Side-chain substitutions in a minibinder against D-alanine--poly(phosphoribitol) ligase subunit 2

The target was this subunit from Streptomyces, with the sequence: MNGTTPDLGSTGTGTAGALPDPELITERITGFLTASLRVSVGPDDDYFAQGLANSLFSLELVTFVEDTFGLTVEVEDLNLDSFRTARRVTDFVLSKAGPGTGEAHADAV

The starting design was a helical minibinder of 84 residues: SPEASGREEQLILRRLLQIKRPIRRILKAAEEATSPGEREAVARAARNMIRELKRLKKEFPPMLSDFFDINVERLEAALRELEA

The site ran from Ser55 to Leu78 of the target, across helices and loops. It mixed hydrophobic side chains (Leu56, Leu59, Val62, Val73, Val75, Leu78) with acidic ones (Glu60, Glu66, Asp67, Glu74, Glu76) and small polar ones such as Thr63. All structures and binding outcomes described here were computed, and none came from an assay. Each variant was made from the best design so far, the incumbent, and compared with it.

The first variant changed Arg14 to Tyr in binder helix 1, and with this substitution the binder was predicted to bind far more avidly. The starting design could not be placed reliably on the target, whereas Tyr14 now lay against target Glu74, Val75 and Leu78. Its broad ring probably suited this partly hydrophobic patch better than a flexible, charged chain. The variant became the incumbent.

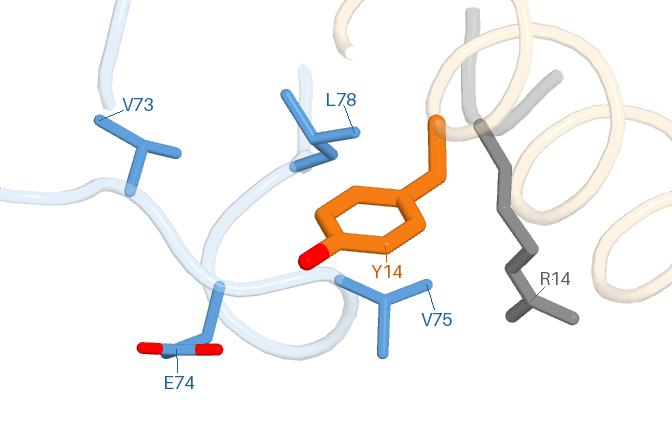
Arg14 to Tyr near target Val73, Glu74, Val75 and Leu78, with the old side chain gray, the new one orange and target residues blue. The close-ups each come from a single predicted structure, whose polar contacts are dashed; the text goes by what most predictions agree on, which may be fewer bonds.

Due to the substitution of Leu64 to Tyr in binder helix 3, the modelled interaction was reinforced. The leucine had made no lasting contact, but the longer tyrosine reached target Leu56, plausibly covering exposed hydrophobic surface. Binder Glu9 also gained a hydrogen bond to target Ser55. Tyr64 was carried forward with Tyr14.

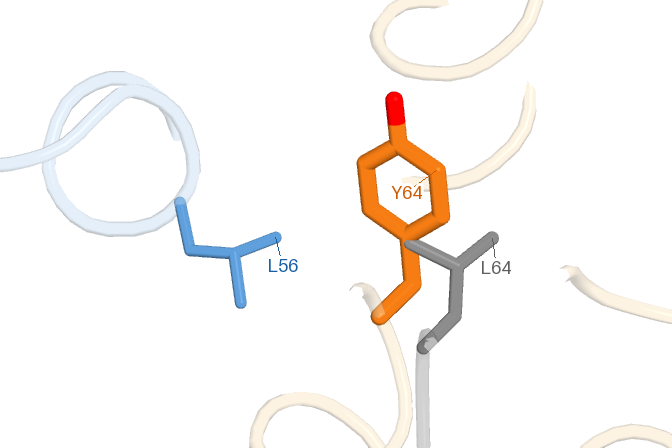
Leu64 to Tyr beside target Leu56.

What changing Arg21 to Met in binder helix 1 did to predicted binding was weaken it greatly. Arginine had formed a salt bridge with target Glu66 and a hydrogen bond to the backbone of target Val73. Methionine could supply neither, which may be why no reliable complex emerged. Arg21 stayed.

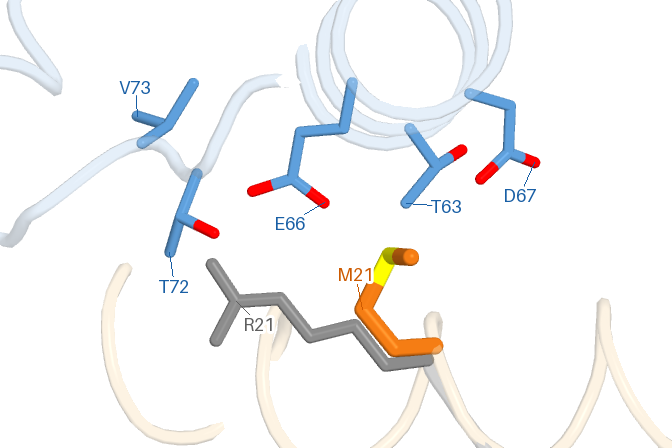
Arg21 to Met, overlaid on the incumbent's pose, near target Glu66 and Val73.

With Asp66 changed to Tyr in helix 3, the binder was expected to bind less avidly. Both side chains only grazed target Leu56, so the contacts did not explain the decline. The incumbent stood.

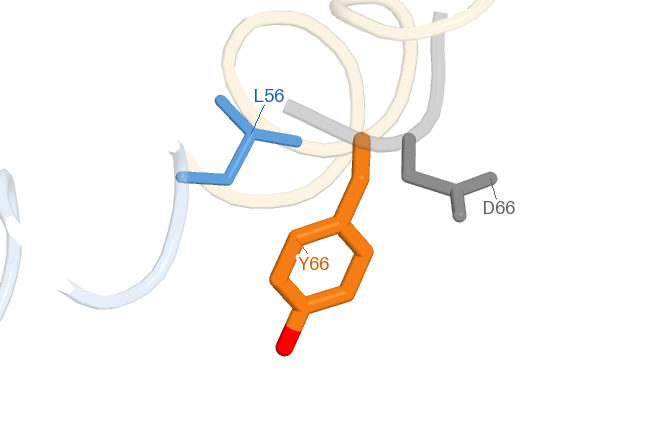
Binder Asp66 to Tyr beside target Leu56.

Due to the substitution of binder Arg21 to Leu, the computed interaction was severely undermined. As with methionine, the binder had no dependable placement, suggesting that a hydrophobic chain could not replace the polar links to target Glu66 and Val73. The variant was dropped.

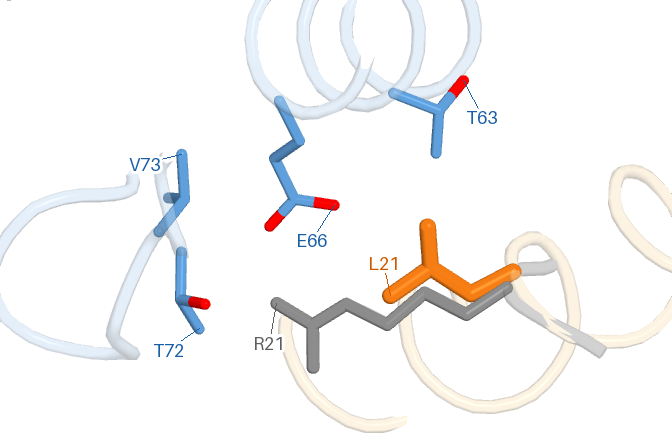
Arg21 to Leu, overlaid on the incumbent's pose, near target Glu66 and Val73.

The effect of changing Arg24 to Lys in binder helix 1 was to leave predicted binding about as it was. Arginine had rested on target Thr63 and Asp67, forming a salt bridge with the latter. Lysine, also long and positive, kept the bridge and the Thr63 packing, and hydrogen-bonded to the Thr63 backbone. The exchange appeared to be an even one, and the incumbent was retained.

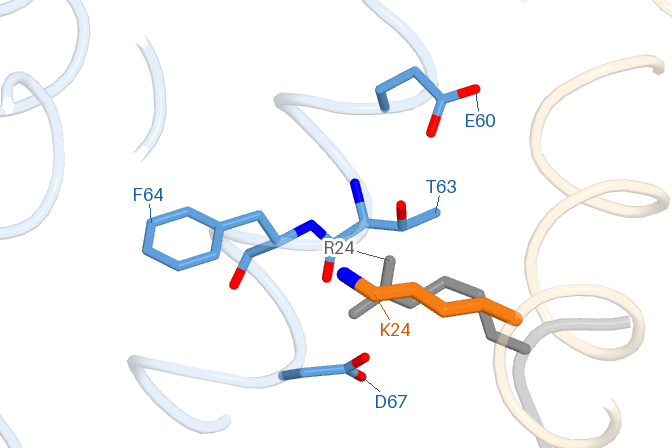
Arg24 to Lys near target Thr63 and Asp67.

With Tyr14 changed to Asp, the binder was predicted to hold the target less avidly. Aspartate still touched target Val75 but no longer Glu74 or Leu78. Binder Gln10 lost its hydrogen bond to the Val75 backbone, and binder Leu17 shifted from target Val73 to Leu59. The ring may therefore have steadied its neighbours as well as covering surface, and it was kept.

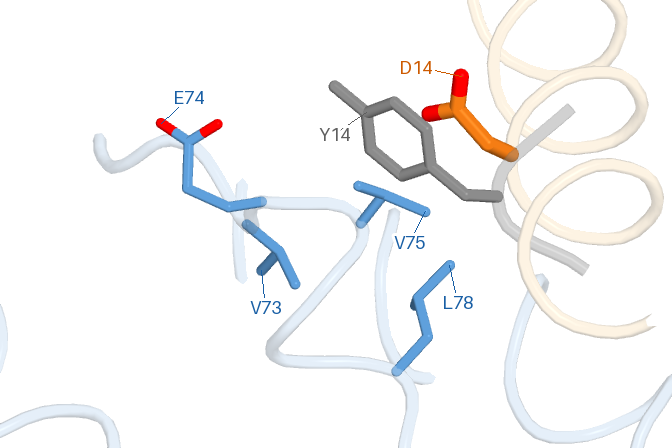
Tyr14 to Asp near target Glu74, Val75 and Leu78.

Due to the substitution of Leu17 to Ala in binder helix 1, the modelled interaction was badly undermined. Leucine had nestled against target Val62 and Val73, and without it no convincing complex was found. A methyl group was presumably too short to fill that hydrophobic space. Leu17 remained.

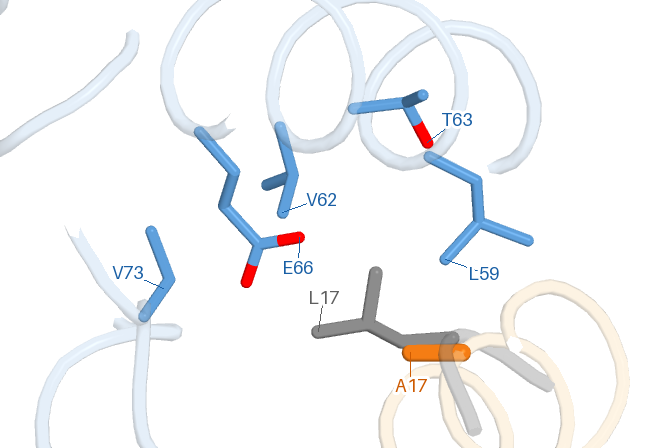
Leu17 to Ala near target Leu59, Val62 and Val73.

What changing Gln10 to Met in binder helix 1 did to predicted binding was weaken it. Glutamine had packed against target Val75 and Leu78 and hydrogen-bonded to the backbone of each, while methionine merely brushed them. Binder Leu13 also left target Leu59, and binder Leu17 moved from target Val73 to Leu59. The amide seemed to fasten this end of the helix, and Gln10 was kept.

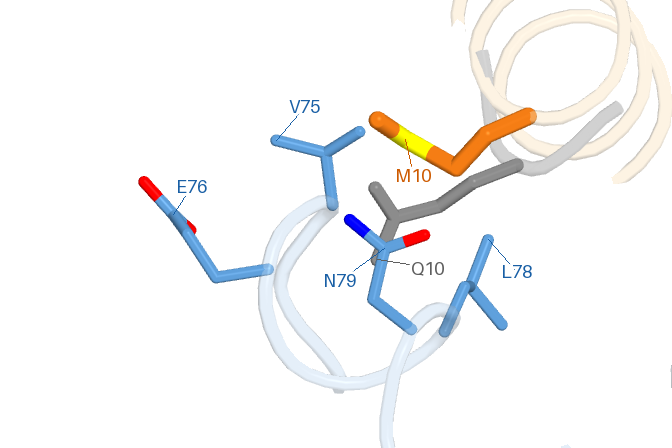
Gln10 to Met near target Val75 and Leu78.

With Leu13 changed to Ile in helix 1, the binder was expected to bind far less avidly. Leucine had touched target Ser55 and Leu59, but isoleucine reached only Ser55. Binder Leu17 lost target Val73, and binder Arg74 lost its salt bridge with target Glu60. Since the isomers are equal in size, branching nearer the backbone may have disturbed how the binder sat. The incumbent stood.

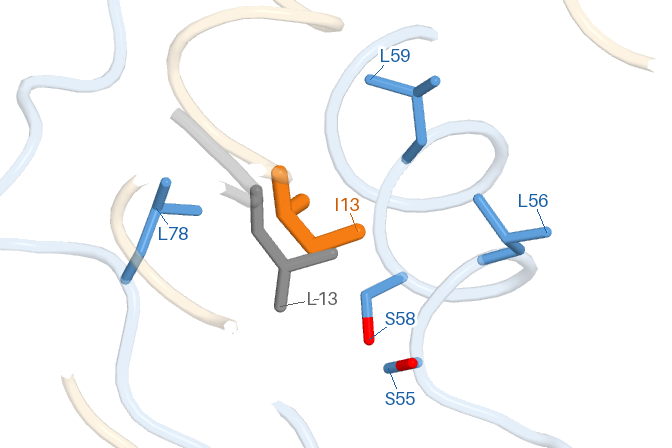
Leu13 to Ile near target Ser55 and Leu59.

Due to the substitution of Lys20 to Asp in binder helix 1, the computed interaction was greatly undermined. Lysine had formed a salt bridge with target Glu60 and leaned on Thr63, whereas aspartate only hydrogen-bonded to Thr63. The bridge from binder Arg74 to Glu60 also vanished, and target Leu59 met binder Leu17 instead of Leu13. Losing the positive charge beside Glu60 was the likely cause. Lys20 stayed.

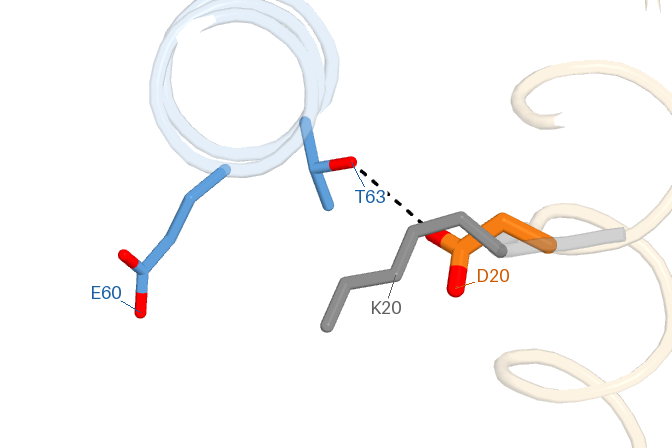
Lys20 to Asp near target Glu60 and Thr63.

What changing binder Tyr14 to Asn did to predicted binding was weaken it sharply. Like aspartate, asparagine kept only the contact with target Val75, and binder Gln10 lost its bond to that residue's backbone. Because asparagine is neutral, the missing ring explained the two results better than charge repulsion did. The variant was set aside.

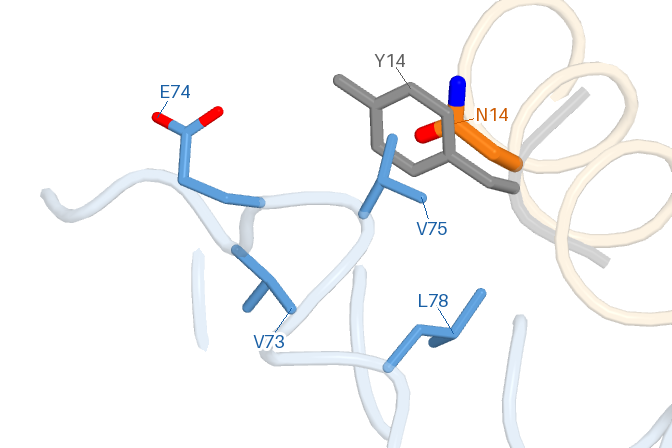
Tyr14 to Asn near target Glu74, Val75 and Leu78.

With Ala41 changed to Glu in helix 2, the binder was predicted to bind much as before. Neither residue made steady contact with the target, so the added charge probably lay too far away to matter. It was not carried forward.

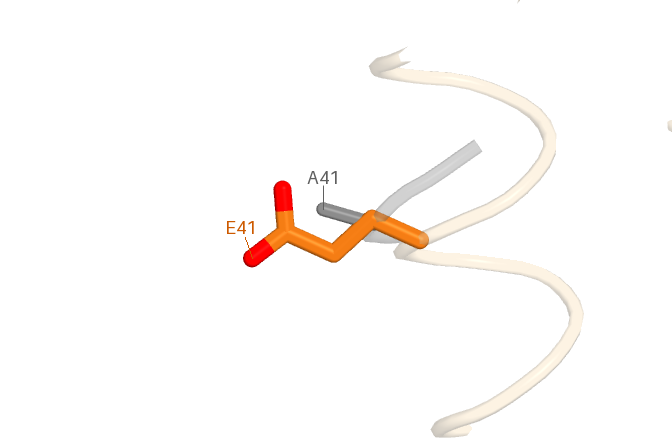
Ala41 to Glu, with no target residue near enough to be drawn.

Due to the substitution of binder Arg24 to Val, the modelled interaction was reinforced. Valine kept the packing against target Thr63 but gave up Asp67, salt bridge included, and binder Leu13 lost touch with target Leu59. The contacts alone did not explain the gain. An exposed salt bridge often contributes little, and a compact side chain may have covered Thr63 at less cost in flexibility than arginine or lysine. This variant became the incumbent.

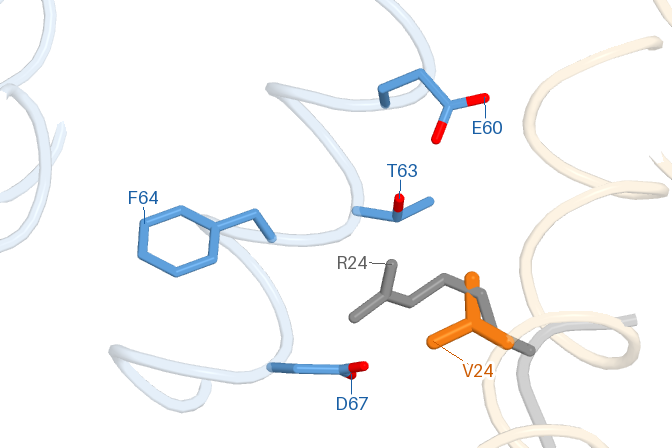
Arg24 to Val near target Thr63 and Asp67.

The effect of changing binder Arg21 to Tyr was to weaken predicted binding greatly. Tyrosine lay against target Glu66 and hydrogen-bonded to it, but the salt bridge and the bond to the target Val73 backbone were gone. Binder Leu13 and Leu17 gained target Leu59, while Leu17 lost Val73 and binder Val24 lost target Thr63. A neutral hydrogen bond was apparently a poor replacement, and Arg21 stayed.

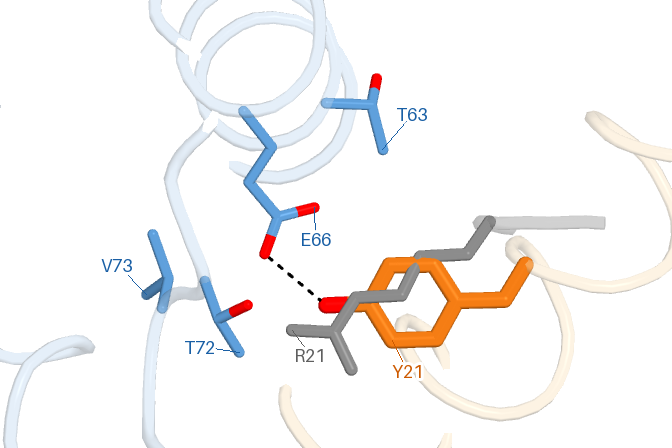
Arg21 to Tyr near target Thr63, Glu66 and Val73.

With Lys20 changed to Met, the binder was expected to bind far less avidly. Methionine packed against target Leu59, Glu60 and Thr63 but could form no salt bridge. Taken with the aspartate variant, this suggested that the position needed positive charge more than wider packing. The incumbent was retained.

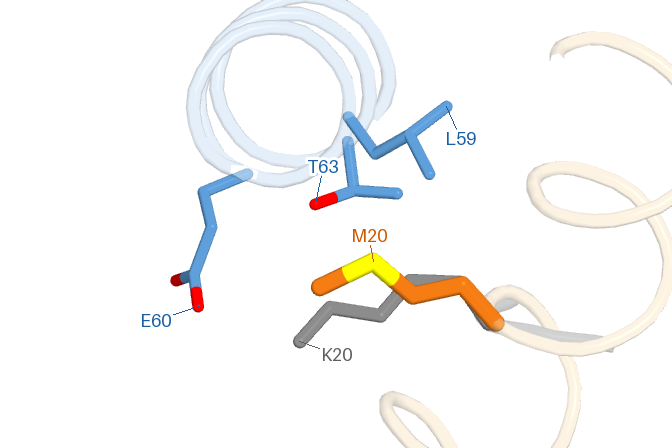
Lys20 to Met near target Leu59, Glu60 and Thr63.

Due to the substitution of binder Arg21 to His, the computed interaction was undermined. Histidine touched and hydrogen-bonded to target Glu66, and binder Lys20 gained packing against target Leu59 and Glu60. Shorter and mostly uncharged, histidine reproduced neither the salt bridge nor the bond to target Val73, which probably accounted for the loss. It was not adopted.

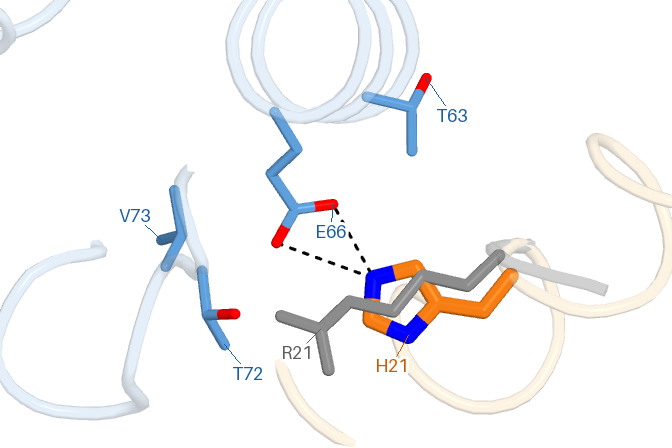
Arg21 to His near target Glu66 and Val73.

What changing binder Arg21 to Trp did to predicted binding was weaken it severely. The indole spread over target Thr63, Glu66 and Asp67 and hydrogen-bonded to Glu66. Binder Leu13 regained target Leu59, but binder Leu17 lost target Val73. Extra surface seemingly could not make up for arginine's charge and backbone bond, so the incumbent stood.

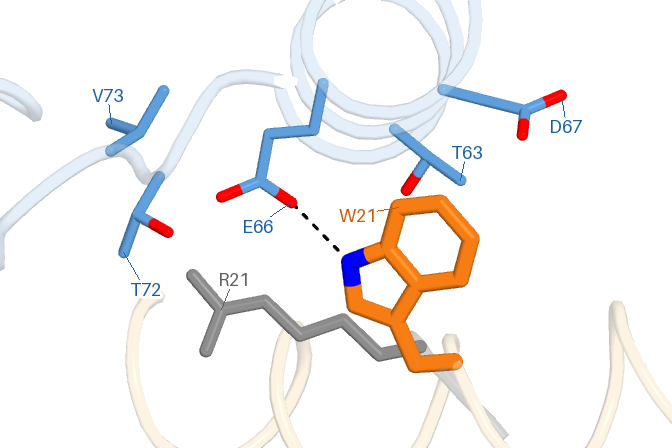
Arg21 to Trp near target Thr63, Glu66, Asp67 and Val73.

With its Asp66 changed to Glu, the binder was predicted to bind about as before. The longer acid kept the same charge and, like aspartate, only skimmed target Leu56. The incumbent was unchanged.

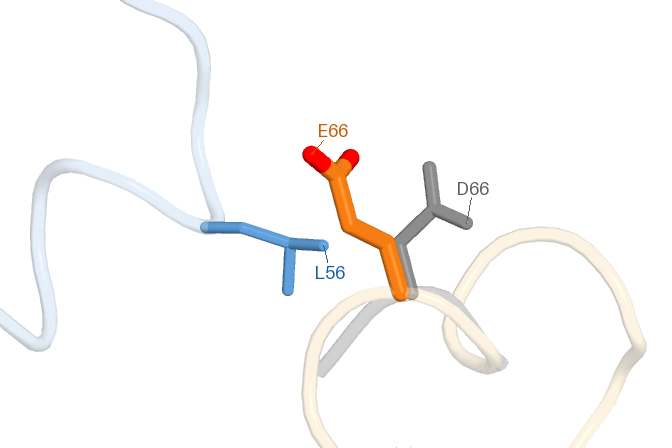
Binder Asp66 to Glu beside target Leu56.

The best design overall combined Arg14 to Tyr, Leu64 to Tyr and Arg24 to Val. It had a confidently modelled interface and was predicted to bind far better than the start.

Its sequence was: SPEASGREEQLILYRLLQIKRPIVRILKAAEEATSPGEREAVARAARNMIRELKRLKKEFPPMYSDFFDINVERLEAALRELEA

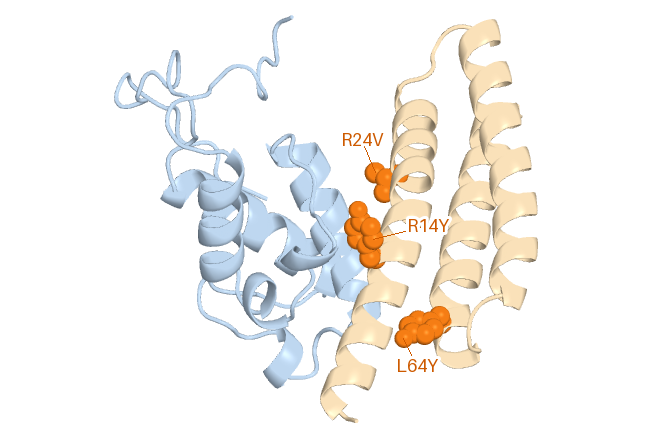
The final complex, with the target pale blue, the binder pale orange and the side chains that differ from the start as orange spheres.

The predictions favored a binder whose helix 1 matched both the hydrophobic and the acidic parts of the site. Packing called for an aromatic ring at binder position 14 over target Glu74, Val75 and Leu78, a leucine at 17 against target Val62 and Val73, and a leucine at 13 beside target Ser55. The polar links called for glutamine at 10 to meet the target backbone, lysine at 20 for target Glu60, and arginine at 21 for target Glu66 and the Val73 backbone. At 24, a compact valine against target Thr63 was preferred. Binder helix 3 added Tyr64 on target Leu56. Binder Leu16 and Phe67 covered target Leu59, and binder Arg74 paired with target Glu60, although these positions were never varied.

The predictions disfavored removing the positive charge at binder position 20 or 21, even in exchange for more packing. They also went against small side chains at 14 or 17, isoleucine at 13, loss of the amide at 10, and tyrosine at 66.